The target was the bacteriocin resistance YdeI/OmpD-like protein from Terracoccus luteus.

Target sequence: MRFTGELLATGGTTTGFEVPDPVVEALGGGGRPKVAVTVDGYRFRTSIARMGGRYLLGVSGQRRAESGMTAGSTYEVDLELDAAPREVQLPAELDEALVADADARTYFDSLSHSRRSRLALSVDGAKAEATRRRRVDAVMTALRERSVP

Starting binder sequence: SRERARRMMRILLDSLQEHKGADLSYAVEDAVERLVEDFDLDEEDPADDDFLGRIVFALSAGDLRLAFEYIVDRYSPDDEDLVEEMLEEWERRQ

All structures and binding effects here were computed, and none was tested by experiment.

## Trial 1: D30->Y

D30, in the binder's second helix, formed a salt bridge with target R118. With D30->Y, the binder was predicted to bind about as tightly as the starting design, which remained the template for further mutations. The tyrosine lay against target S114, R115, R118 and P149 and hydrogen-bonded to R118 and the P149 backbone. These gains may only have offset the lost charge pair.

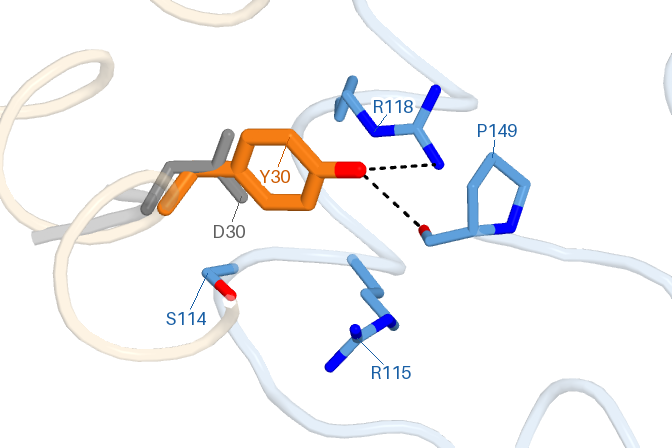
D30->Y beside target S114, R115, R118 and P149, with the old side chain gray, the new one orange and target residues blue. The close-ups each come from a single predicted structure, whose polar contacts are dashed; a bond that most other predictions lack is treated as absent in the text.

## Trial 2: H19->Q, D23->A, L52->Y

Binder H19, in the first helix, had no steady contact; loop residue D23 rested against target R45; and L52, in the third helix, met target R32. The variant was predicted to be far less able to bind and was dropped. Q19 grazed target S117, Y52 still met R32, and A23 lost contact. Removing an acid beside R45 may have hurt, but no mutation was tested alone.

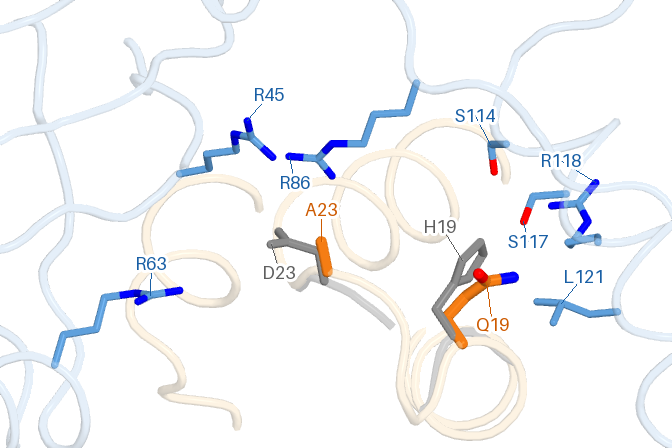
D23->A and H19->Q, with target residues including R45, R63, S117 and R118.

## Trial 3: E18->Y

E18, in the binder's first helix, only brushed target R118. The E18->Y variant showed predicted binding on par with the template and was not kept. The tyrosine leaned on target R118 and L121 and hydrogen-bonded to the R118 backbone. The added contact perhaps just compensated for removing a negative charge near the arginine.

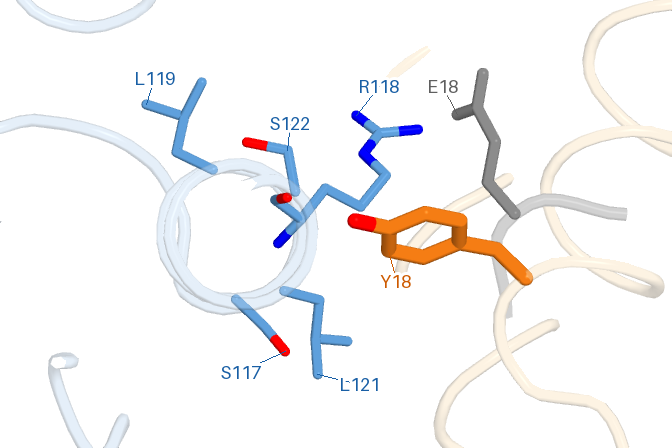
E18->Y, with target R118, L121 and their neighbors.

## Trial 4: E18->R

The same glutamate at the edge of target R118 became arginine. Grafting E18->R onto the template loosened its predicted grip, so E18 stayed. The new side chain touched only target L121. Unlike the neutral tyrosine, it brought positive charge toward R118, and repulsion was a plausible cause.

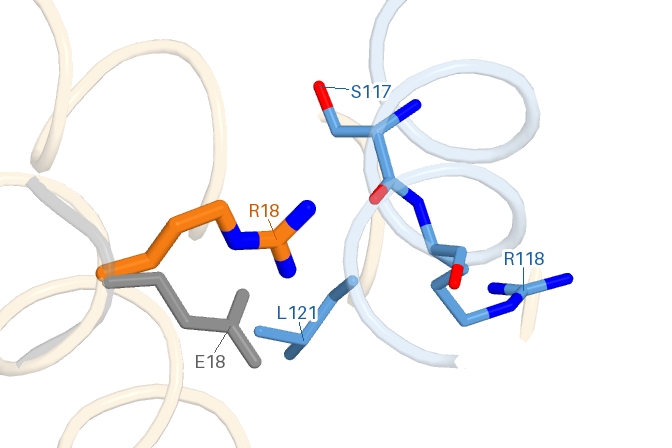
E18->R near target S117, R118 and L121, with the old binder laid onto the new pose.

## Trial 5: R34->E

R34, in the binder's second helix, sat close to the like charge of target R118. R34->E left an equally good binder by prediction and was not adopted. The glutamate formed a salt bridge with R118 and a hydrogen bond to target S114, while binder D30 paired with target R86. These favorable-looking contacts did not explain the lack of gain.

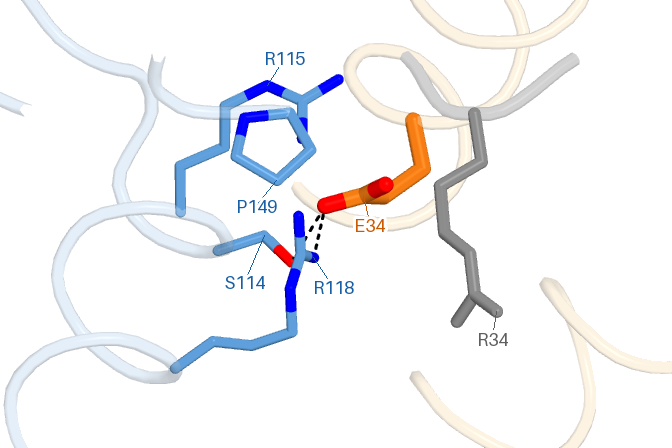
R34->E, with target S114, R115, R118 and P149.

## Trial 6: R34->F

Binder R34, still near target R118, next became phenylalanine. After R34->F, the computed affinity was about the same, and the template stood. The ring settled against target S114, R115 and R118, and binder D38 gained a salt bridge with R115. Since basic, acidic and aromatic residues fared alike, position 34 seemed to contribute little.

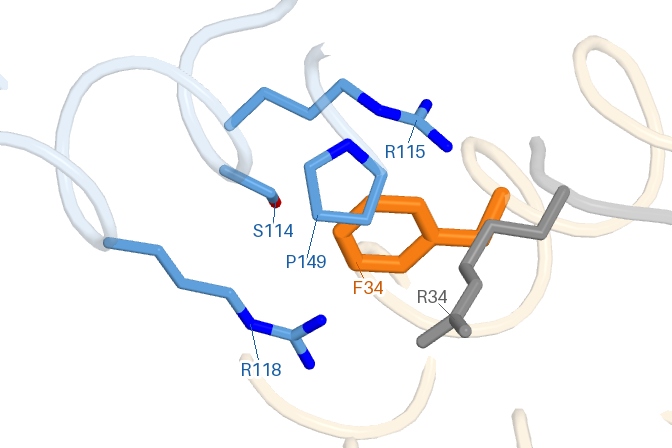
R34->F, with target S114, R115, R118 and P149.

## Trial 7: G53->D

G53, in the binder's third helix, lightly touched target R32, A49, R50 and M51. With G53->D, the modeled binder appeared to bind more tightly, and it became the template. The aspartate nestled against R32, A49 and R50, forming a salt bridge with R32 and a hydrogen bond to the R50 backbone. Binder Y70 also reached M51, although binder D50 lost its hydrogen bond to target G52. The short acid probably filled space left by glycine while satisfying both a charge and a backbone group.

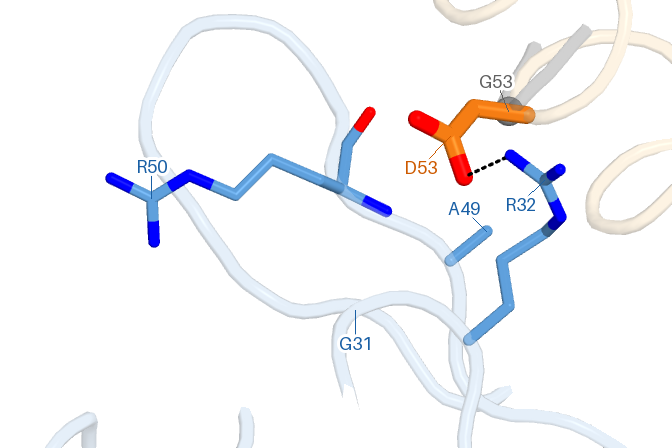
G53->D, with target G31, R32, A49 and R50.

## Trial 8: S25->E, Y26->D, D30->Y

All three mutations lay in the binder's second helix. S25 touched target R45, Y26 hydrogen-bonded to R45 and leaned on target R86, and D30 now hydrogen-bonded to target S114. The variant was predicted to be better able to bind, and all three were carried forward.

E25 lay along target R45 and T46 and hydrogen-bonded to the side chain and backbone of target S47. D26 formed salt bridges with R45 and R86, and Y30 again covered target S114, R115 and R118 and bonded to the P149 backbone. Nearby, binder E18 paired with R118, and binder H19 met R118 and target L121. The acids plausibly suited this basic surface, but credit could not be divided; D30->Y alone had been neutral on the earlier template.

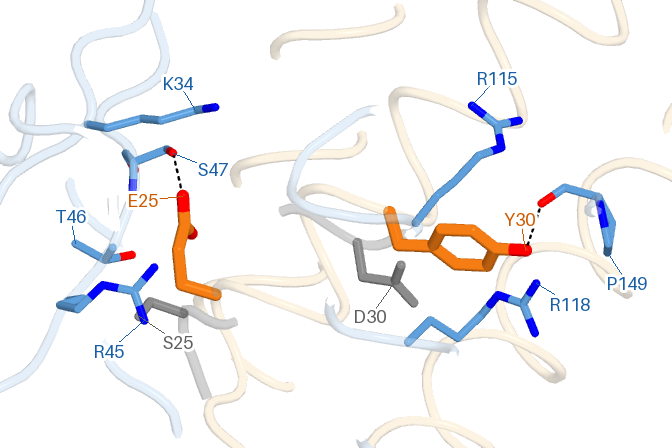
S25->E and D30->Y, with target residues including R45, T46, S47, R115, R118 and P149.

## Trial 9: E18->D

Binder E18 now held a salt bridge with target R118. The E18->D variant showed stronger predicted binding and replaced the template. Aspartate kept the bridge and also fitted against the arginine. Together with the earlier tyrosine and arginine results, this suggested that the position favored negative charge on a short, less flexible side chain.

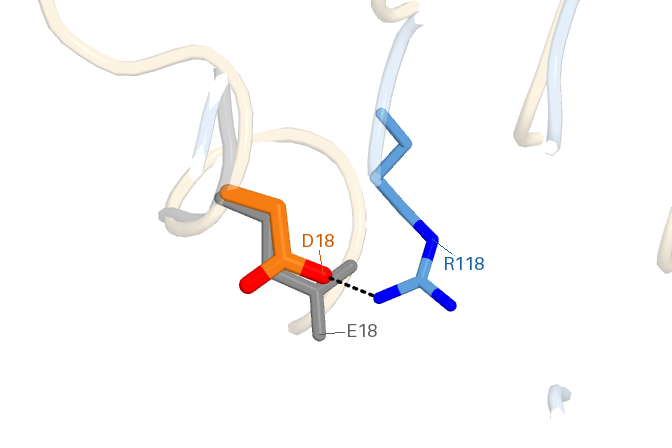
E18->D, with target R118.

## Trial 10: L24->E

L24, near the start of the binder's second helix, rested against target R63. Grafting L24->E onto the template weakened its modeled hold, and leucine was retained. The glutamate gained a salt bridge with R63 and a hydrogen bond to target S60, but binder E25 lost its bond to the target S47 backbone. That loss, or the cost of stripping water from another charge, may have outweighed the gains.

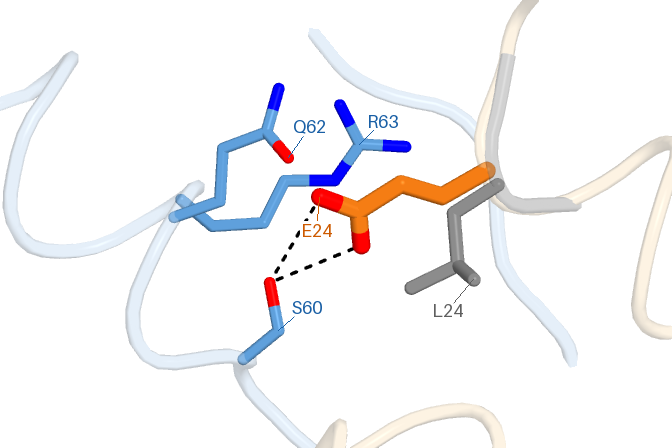
L24->E, with target S60, Q62 and R63.

## Trial 11: L52->Q, D53->K, G62->D

Binder L52 grazed target R32, D53 bridged to R32 and bonded to the target R50 backbone, and loop residue G62 skimmed target S60. The mutations left a far weaker binder by prediction and were discarded. No reliable bound arrangement emerged, so new contacts could not be read. Lysine facing R32 was a likely culprit, though the other mutations could have contributed.

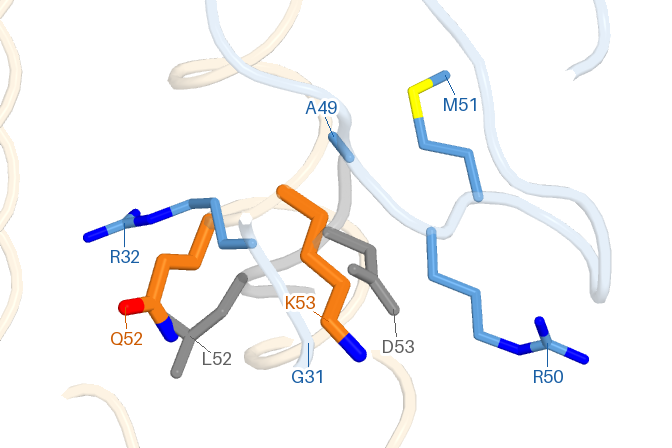
D53->K and L52->Q, with target G31, R32, A49, R50 and M51.

## Trial 12: S60->D

Binder S60, in the third helix, loosely bordered target T46, S47, G58, V59, S60 and R63. After S60->D, the predicted affinity was essentially unchanged, and serine stayed. The aspartate hydrogen-bonded to T46 and the S47 backbone, while binder E25 lost its own bond to that backbone. One acid seemed simply to have taken over from the other.

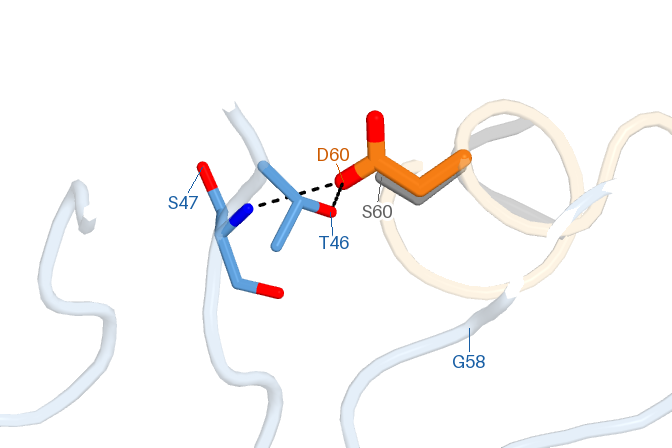
S60->D, with target T46, S47 and G58.

## Trial 13: D18->S, E29->S, F57->K

Binder D18 and E29 formed salt bridges with target R118 and K34, respectively. F57, in the binder's third helix, lay across target T10, T14, M51, L56 and G58. With these mutations, the binder was predicted to bind much less tightly, and the template was kept. The modeled complex was too uncertain to assign contacts. Removing both acids and putting a charge on a largely nonpolar patch could each have been costly.

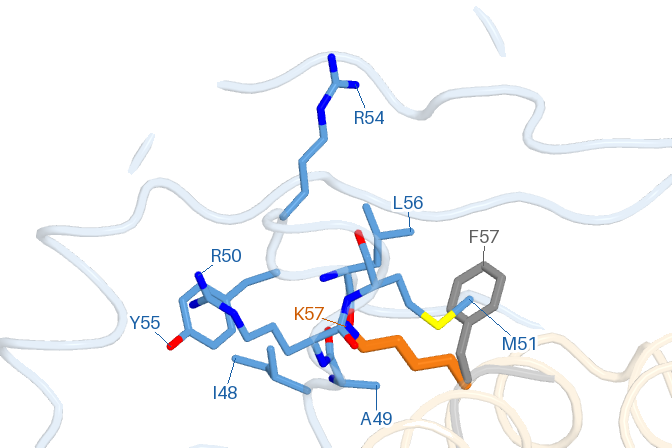
F57->K near target residues including A49, M51 and L56, with the variant laid onto the earlier design's pose.

## Trial 14: E29->H, D49->N, D53->E

Binder E29 formed a salt bridge with target K34, and D49 and D53 in the third helix both did so with target R32. The variant was predicted to be less able to bind and was set aside. H29 and N49 kept only hydrogen bonds to their partners, whereas E53 preserved the aspartate's contacts. Binder Y70 also left target M51, and binder R34 left target P149. The lost charge pairs offered the simplest explanation, although the longer E53 could not be excluded.

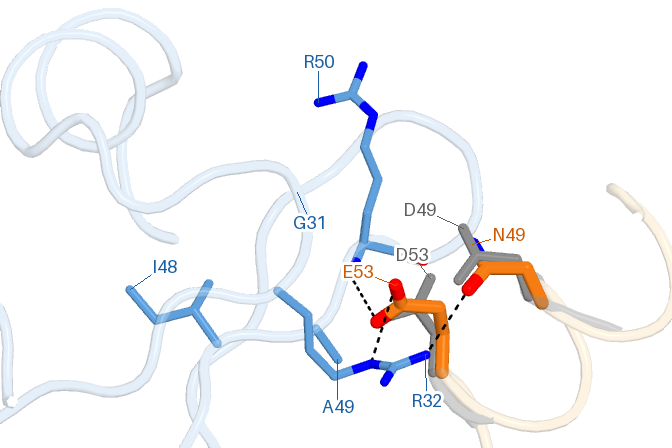
D53->E and D49->N, with target G31, R32, I48, A49 and R50.

## Trial 15: E25->A, Y30->D, S60->D

Binder E25 hydrogen-bonded to target S47, Y30 lay over target S114, R115 and R118, and S60 made only light contacts around target T46. The variant showed weaker predicted binding than the template and was not kept. A25 touched only target R45, D30 made just glancing contacts, and D60 bonded to T46 and the S47 backbone. Binder D18 and H19 lost their interactions with R118. Because S60->D alone had been neutral, the loss probably came from position 25, position 30 or both.

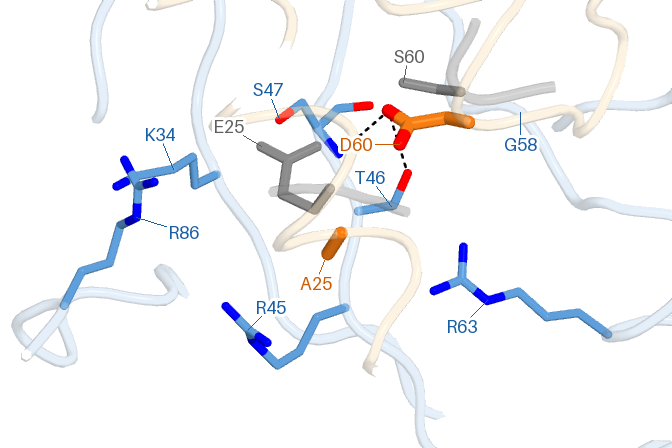
S60->D and E25->A, with target residues including R45, T46, S47 and G58.

## The final design and the target's preferences

The best design came from trial 9 and carried E18->D, S25->E, Y26->D, D30->Y and G53->D. It was predicted to bind far better than the starting design, with a confidently modeled interface.

Final binder sequence: SRERARRMMRILLDSLQDHKGADLEDAVEYAVERLVEDFDLDEEDPADDDFLDRIVFALSAGDLRLAFEYIVDRYSPDDEDLVEEMLEEWERRQ

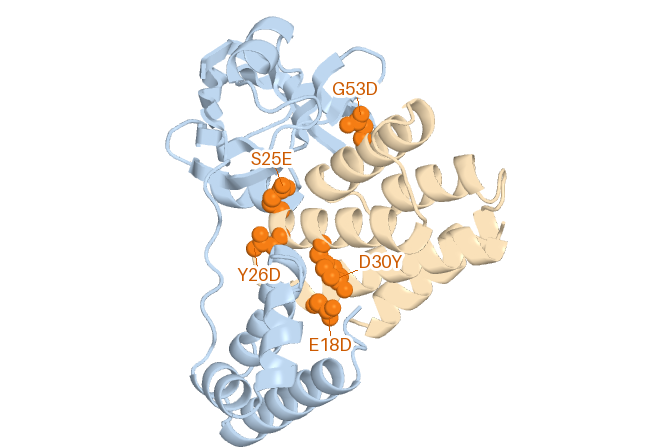
The final complex, with the target pale blue, the binder pale orange and side chains that differ from the start as orange spheres.

The predictions favored well-placed acids against this target's basic surface. The clearest evidence was for aspartate at binder position 53, facing target R32 and the R50 backbone, and at position 18, facing target R118. Binder D23 and D26 paired with target R45, E29 with K34, E33 and E37 with R115, and E43 and D49 with R32, while E25 hydrogen-bonded to S47.

Among uncharged binder residues, the favored design kept aromatic F57 on the target's M51 and L56 patch, Y30 against R115 and R118, and L24 against R63. Support for F57 and Y30 came only from combined mutations.

The predictions argued against arginine at binder position 18, glutamate at 24, and combinations that removed interface acids or placed lysine at 53 or 57. Extra polar contacts were not enough in themselves: acids at 34 and 60 made new bonds without any predicted gain.